Mutating a nanobody against a Fusobacterium DNA-binding protein

The target is a Fusobacterium DNA-binding protein, or possibly one domain of it: MDNKNKRSGRKTGKITVGMNHEEYIFYKLSRLSKVDKKLARAMVRDLGVWTSPKKAAAYLTKYVSTIYEKINSKEIFAKKVGNKYLILTESLVLLLEGIDN

The starting binder is a nanobody: QVQLVESGGGVVQTGDSLMLSCTVSGHTDGLYSVGWFRQTPRKQREFVAAIRNSVGFTIYGNSVKGRFTVSRDNAKNMVYLRMNSLKPEDTAVYFCAVDDDLGFPSEDESDYDYWGQGTQVTVSS

Predicted structure:
């Protein structure tokens, strides 16, 4: 059975060592379980490819401050556009990895 | 139901530029990578370039790095391969393909779930 998390930049030492934030996030996404990948896709269907901290917080039943903390700690991927953050919705699933258990 | 249609192939001279297009239809959430592959006259398939649709992260095969550029227009569901400084060895059938997984674009053709029918590029000496 193919395991896609082994196939691209995931195979190079540079990806594992010295990864920038964007590379790290896509590395983590590539290693998601099949169930978590389906969850990420469901979030994108519900929220769009990019979402706001307020919408993300409401969707996940968390305080907005928690979402800002996760942006600042680089646990999810976001871009700042003007005064606002746009969050890459698929990266929100990384906040839920421990819930599958 | 993802469907891919390549266009823009043709016959050009050494040193010319050419732009290929790939229209991606039938995808529901936009979470995929598009890869370009080429099959030479010797029938050897080679990775050319790929782009992660959501964020525009790109990777290139060594033989085309610096000469080819992959880009996207999400509003039109199109991915482009701009080929500059073409050489006779770039002659091939070019395919676009979709990797319906999350994460980095892949160089491995076996990771791609959906394939176009190909467009011929021929570079004369």
């Amino acid at each position: 059975m193919d395991n896609k998390n082994k196939r691209s930049g995931r195979k190079t030492g540079k990806i594992t060592v010295g990864m920038n934030h964007e590379e790290y996030i896509f590395y983590k996404l590539s290693r998601l379980s099949k169930v978590d990948k389906k969850l990420a896709r469901a979030m994108v269907r519900d929220l769009g490819v990019w979402t706001s901290p307020k919408k993300a917080a409401a969707y996940l039943t968390k305080y907005v401050s928690t979402i800002y903390e996760k942006i600042n700690s680089k646990e999810i991927f976001a871009k700042k556009v003007g005064n606002k953050y746009l969050i890459l919705t698929e990266s929100l699933v990384l906040l839920l990895e421990g819930i599958d258990n | 139901q993802v469907q891919l249609v390549e266009s823009g192939g043709g016959v050009v001279q050494t040193g010319d530029s050419l732009m290929l297009s790939c229209t991606v239809s039938g995808h529901t959430d936009g979470l995929y990578s598009v890869g370009w592959f080429r099959q030479t006259p010797r029938k050897q398939r080679e990775f050319v370039a790929a782009i992660r649709n959501s964020v525009g992260f790109t990777i290139y095969g060594n033989s085309v790095k610096g000469r080819f550029t992959v880009s996207r227009d999400n509003a039109k569901n199109m991915v482009y391969l701009r080929m500059n400084s073409l050489k006779p060895e770039d002659t091939a059938v070019y395919f676009c393909a979709v990797d319906d997984d999350l994460g980095f674009p892949s160089e491995d053709e076996s990771d791609y779930d959906y394939w176009g029918q190909g467009t011929q590029v021929t570079v004369s000496s």

Residues are numbered sequentially along each chain, without an antibody numbering scheme. All structures and binding effects here are computed, not measured.

The site is largely helical. Target residues F26, W50 and L88 offer a hydrophobic surface, with acidic E22, E23 and E90 nearby, and the binder's CDR2 loop lies over this region. Elsewhere the site is basic, and aspartates in CDR1 and CDR3 pair with target K4, K37 and R41. Each trial mutates the best binder so far, called the parent sequence, and is compared with it.

Trial 1 makes V55T in CDR2, and predicted affinity increases greatly. Threonine is about the size of valine and keeps its packing against target F26, W50 and L88, while the new hydroxyl hydrogen bonds to target E22. Binder F57 also comes to rest against target F26. The gain probably comes from adding a polar contact without giving up the hydrophobic fit. V55T is carried forward.

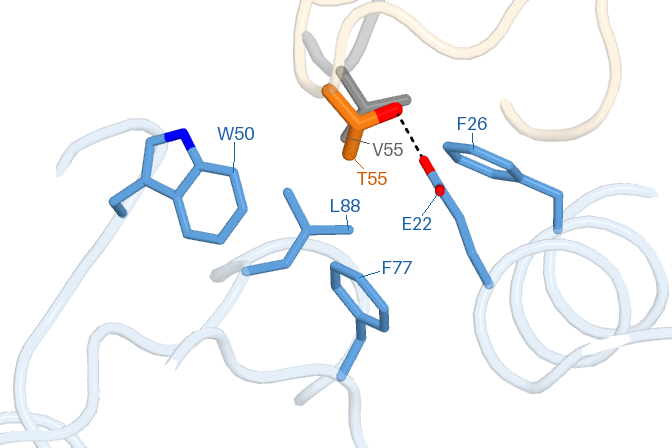
V55T near target E22, F26, W50 and L88, with the old side chain in gray, the new one in orange and target residues in blue. In every panel, a dashed line is a polar contact in that particular model; the text counts only contacts that most of the models share.

Trial 2, T28I+F57S, ranks far worse. T28 in CDR1 has no steady contact, whereas F57 in CDR2 lies against target E22, E23 and F26. The variant cannot be placed reliably on the target. Losing the aromatic ring is the likelier cause, although the mutations are not tested separately.

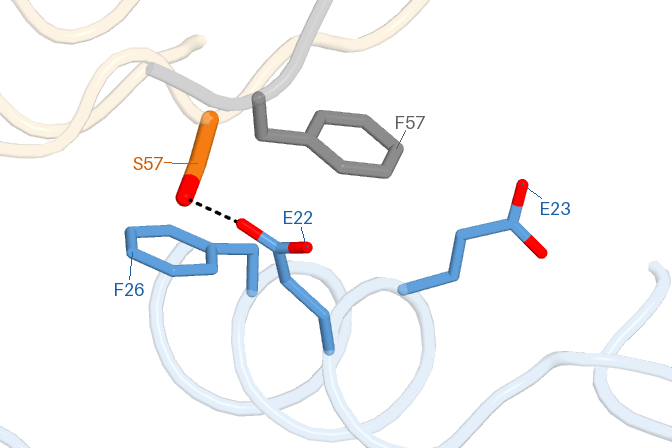
F57S with target E22, E23 and F26.

In trial 3, S54D in CDR2 decreases predicted affinity. Serine hydrogen bonds to target E90, and aspartate instead brings a negative charge close to that carboxylate. Binder R52 also loses its salt bridge to E90, and binder T55 its packing on target W50. New CDR3 contacts with target R10 apparently fail to offset the repulsion.

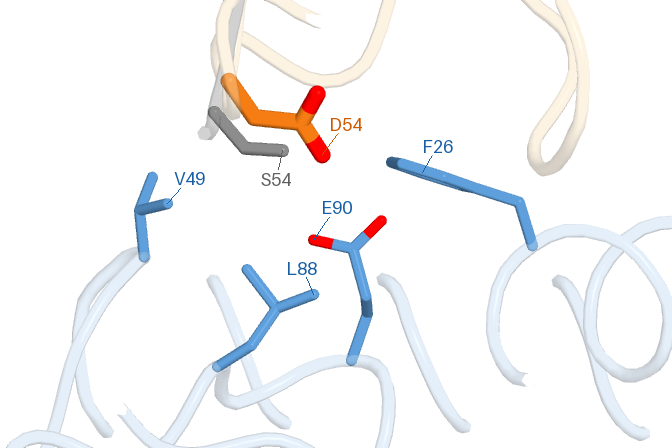
S54D with target F26, V49, L88 and E90.

Trial 4 introduces F57Y+S110A, which outperforms the parent sequence in silico. Tyrosine preserves the ring's packing on target E22, E23 and F26 and adds a hydrogen bond to E23. Position 110 in CDR3 has no steady contact before or after, so the tyrosine hydroxyl is the more plausible contributor, though it is not isolated. Both mutations are kept.

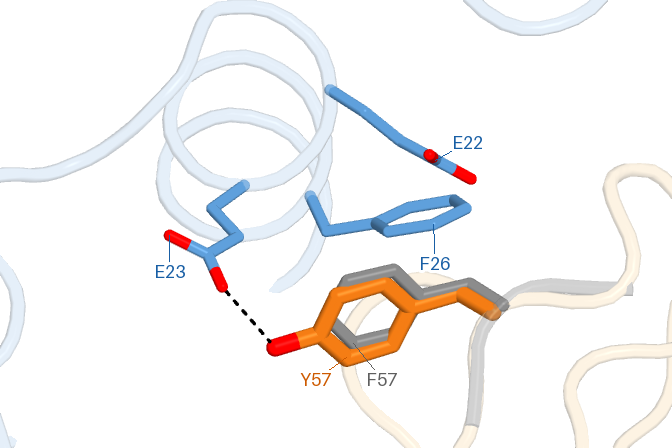
F57Y beside target E22, E23 and F26.

With H27Y+L31I in CDR1, trial 5 leaves predicted affinity essentially unchanged. Either residue at position 27 only grazes the target. Isoleucine retains leucine's packing on target R41 and V44, but the contact with target E90 and the backbone hydrogen bond to R41 disappear. In CDR3, D100 loses its salt bridge to R41, while D111 gains one to target R7 and L102 reaches target L29. Gains and losses may cancel, and the parent sequence stays.

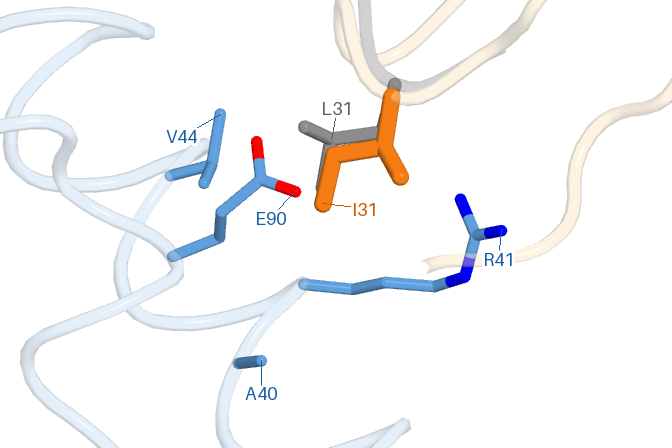
L31I with target A40, R41, V44 and E90.

Trial 6 tests S106D+D111Y in CDR3, and predicted affinity decreases sharply. Both original residues touch the target only lightly, as does the new D106. Y111 packs on target K6 and R10 and makes a backbone hydrogen bond to K6, while binder F104 loses its backbone hydrogen bond to target S30. The loop may shift unfavorably, but the contacts do not readily explain so large a decline.

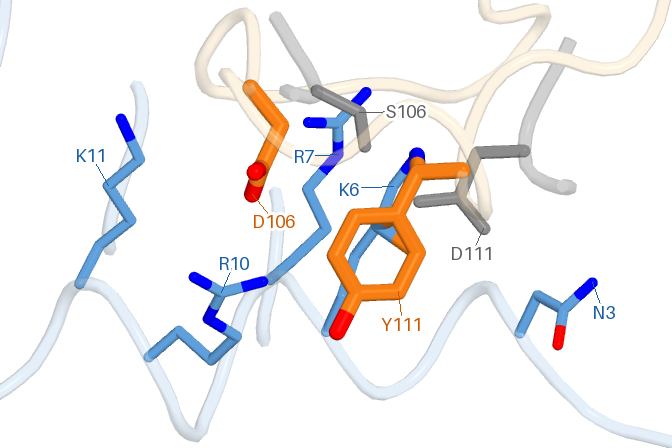
S106D+D111Y with target K6, R7, R10 and K11.

Trial 7, R52Y+L102Q, underperforms by a wide margin in silico. In the parent sequence, R52 in CDR2 packs on target F26 and forms a salt bridge with target E90, and L102 in CDR3 lies against target K37. Tyrosine lacks the positive charge, and glutamine makes a hydrophobic contact polar. Either could be responsible, and no dependable model of the complex emerges.

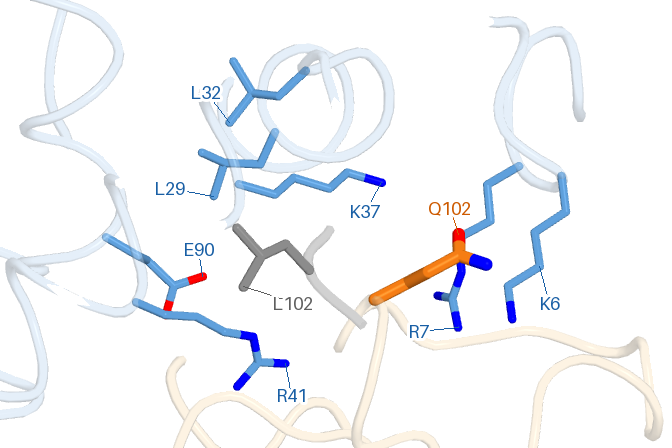
L102Q, overlaid on the parent sequence's pose, with target L29, K37 and R41.

Trial 8 combines R52W+Y57F and ranks far worse. The variant's binding mode is uncertain, but tryptophan cannot form the salt bridge to target E90, and phenylalanine lacks the hydroxyl for target E23. Aromatic bulk alone seems a poor match for these acidic neighbors.

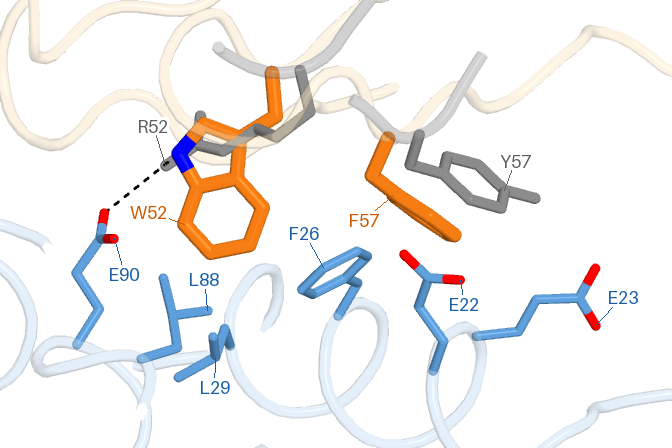
R52W+Y57F with target E22, E23, F26 and E90.

In trial 9, F104L+S106G in CDR3 increases predicted affinity. Leucine keeps phenylalanine's packing on target F26 and Y27 and the backbone hydrogen bond to target S30, but gives up contacts with target R7, R10 and E23. Glycine loses serine's faint contact with R7 and R10. The contacts alone do not explain the gain, though a smaller side chain or a more flexible backbone may let the loop settle with less strain. Both mutations join the parent sequence.

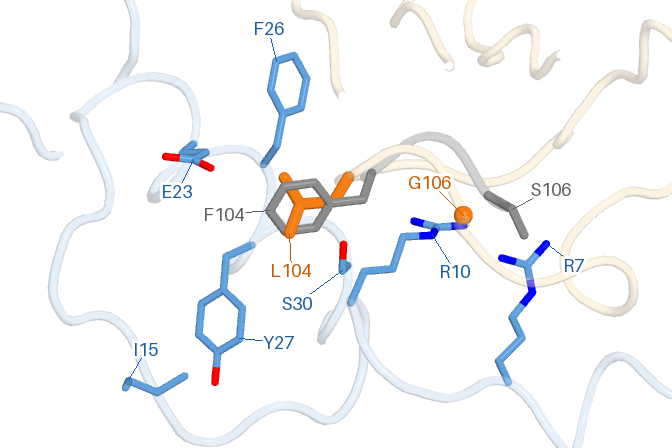
F104L+S106G with target R7, R10, F26, Y27 and S30.

Trial 10 makes L102P+D111G in CDR3, and predicted affinity decreases greatly. In the parent sequence, L102 packs on target K37, and D111 now lies against target R7 with a backbone hydrogen bond. The variant finds no reliable placement. Proline restricts the backbone, while glycine loosens it and here removes a negative charge, so either could unsettle the loop.

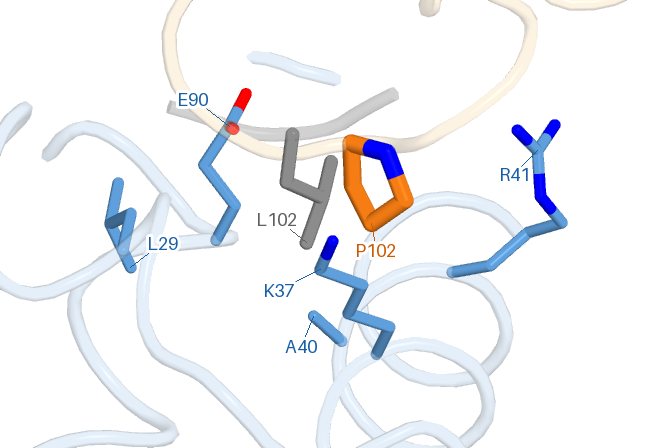
L102P with target L29, K37, A40 and R41.

L31K+R52N, in trial 11, ranks far worse and yields no trustworthy complex. Lysine puts a positive charge where leucine packs against target R41, V44 and E90, possibly repelling the arginine. Asparagine is short and neutral and cannot replace the salt bridge to E90. Every replacement of binder R52 so far has fared badly, though always alongside another mutation.

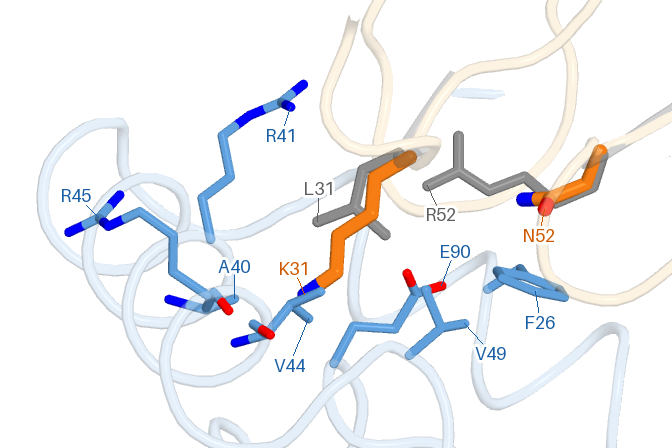
L31K+R52N, overlaid on the parent sequence's pose, with target F26, R41, V44 and E90.

Trial 12 tests Y57F+G106L, which strongly underperforms in silico. Phenylalanine still packs on target E22 and E23 but loses the hydrogen bond to E23, and L106 merely brushes target R10. Binder L104 loses its contacts with target Y27 and S30, and T55 leaves target W50, although L102 gains target L29. The result fits a useful hydroxyl at 57, a preference for a small residue at 106, or both.

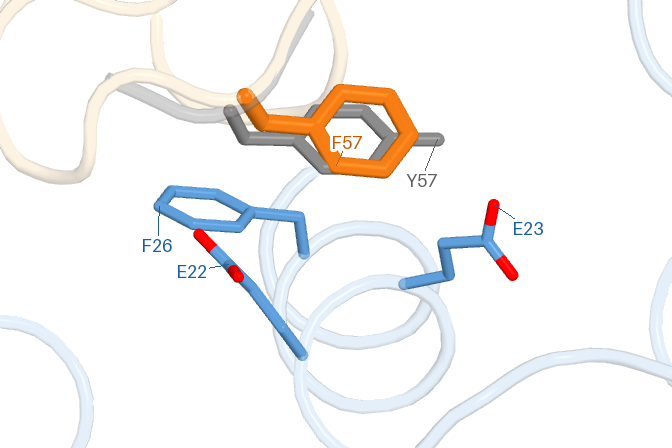
Y57F with target E22, E23 and F26.

In trial 13, S54V decreases predicted affinity. Valine trades serine's hydrogen bond to target E90 for packing on target V49 and W50. Because this mutation is made alone, it suggests that the polar contact is worth more here than the extra hydrophobic surface.

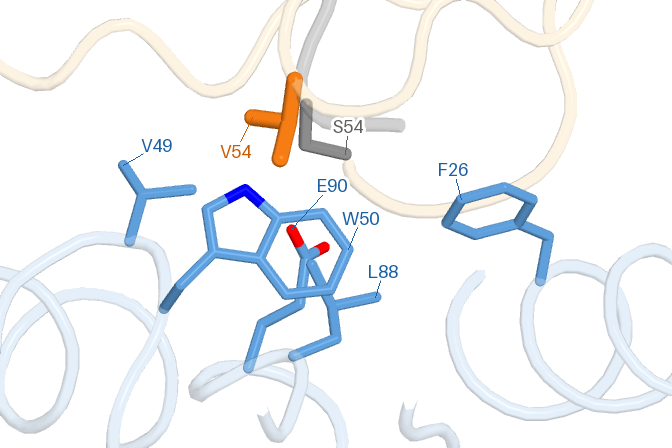
S54V with target V49, W50 and E90.

Trial 14 applies S54D to the current parent sequence, and it ranks worse. As in trial 3, a like charge replaces the hydrogen bond to target E90. This time no other contacts are lost, which strengthens the inference that the penalty is local.

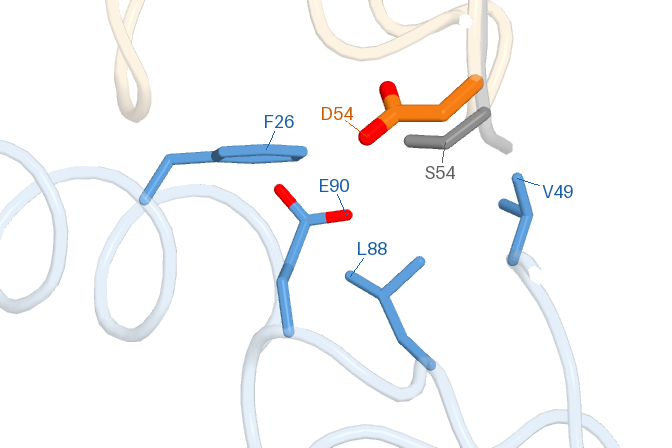
S54D beside target F26, V49, L88 and E90.

Trial 15 introduces D101V+G103P in CDR3, with a large decrease in predicted affinity. D101 packs on target K37 and forms a salt bridge that valine cannot make. G103 skims target F26, L29 and S30, where proline may crowd the surface or distort the loop. The modelled complex is too uncertain to show what happens.

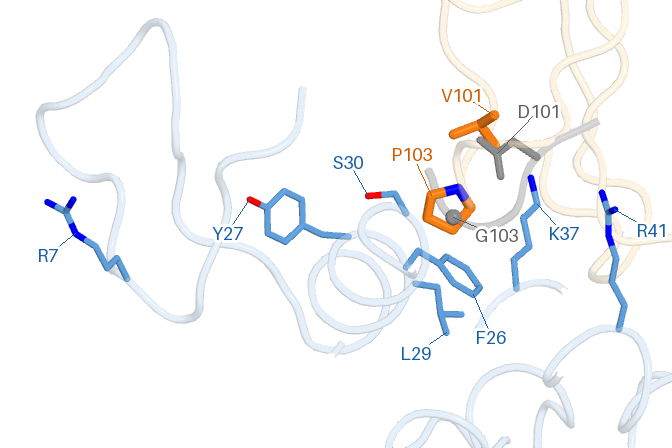
D101V+G103P with target F26, L29, S30 and K37.

Trial 16, D101R+G106L, ranks far worse, again without a reliable binding mode. Arginine reverses the charge facing target K37, probably turning attraction into repulsion. G106L adds bulk at a position without steady contact and also appears in trial 12, so it may share the responsibility.

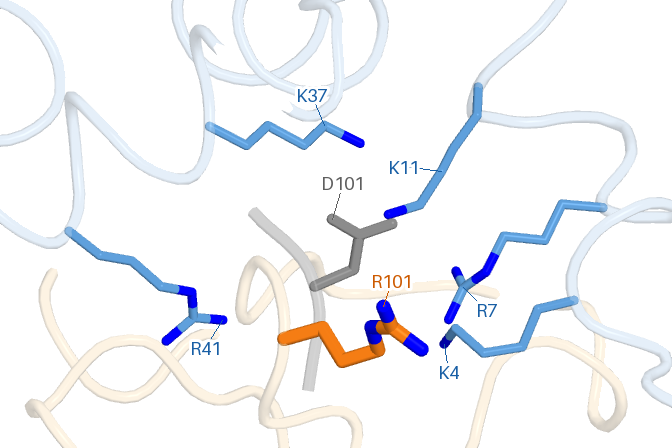
D101R, overlaid on the parent sequence's pose, with target K4, R7, K37 and R41.

The best design is that of trial 9, which carries V55T+F57Y+F104L+S106G+S110A, has a confidently predicted interface and ranks far better than the starting binder: QVQLVESGGGVVQTGDSLMLSCTVSGHTDGLYSVGWFRQTPRKQREFVAAIRNSTGYTIYGNSVKGRFTVSRDNAKNMVYLRMNSLKPEDTAVYFCAVDDDLGLPGEDEADYDYWGQGTQVTVSS

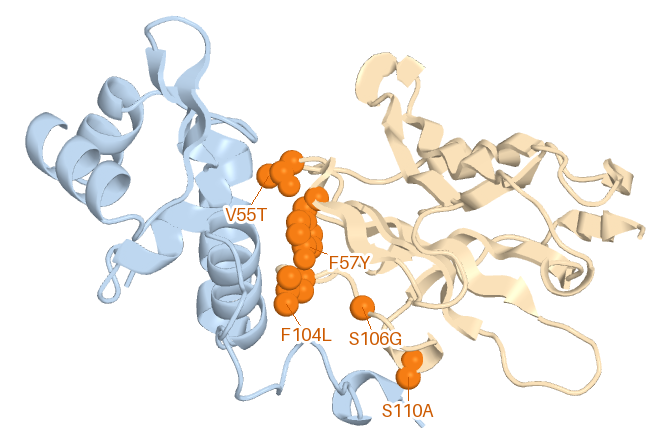
The whole final complex, with the target in pale blue, the binder in pale orange and side chains that differ from the start as orange spheres.

The predictions favor a CDR2 that covers the target's hydrophobic surface while offering partners to the surrounding glutamates. Binder T55 packs on target F26, W50 and L88 and bonds to E22, and it is the only improvement traced to a single mutation. Binder Y57 supplies a ring and a hydroxyl for target E23, while positive R52 and small, polar S54 both engage target E90.

On the basic side, the favored design keeps its aspartates: D29 and D100 for target R41, D101 for K37, D99 and D111 for R7, and D113 for K4. Binder leucines provide packing, with L31 on target R41 and V44, L102 on K37, and L104 on F26 and Y27. Isoleucine appears tolerated at 31, and glycine seems to suit 103 and 106.

The predictions disfavor aspartate or valine at binder position 54. With less certainty, because the mutations come in pairs, they also disfavor replacing R52 or D101, removing the ring or hydroxyl at 57, placing lysine at 31, enlarging 106, and putting proline at 102 or 103.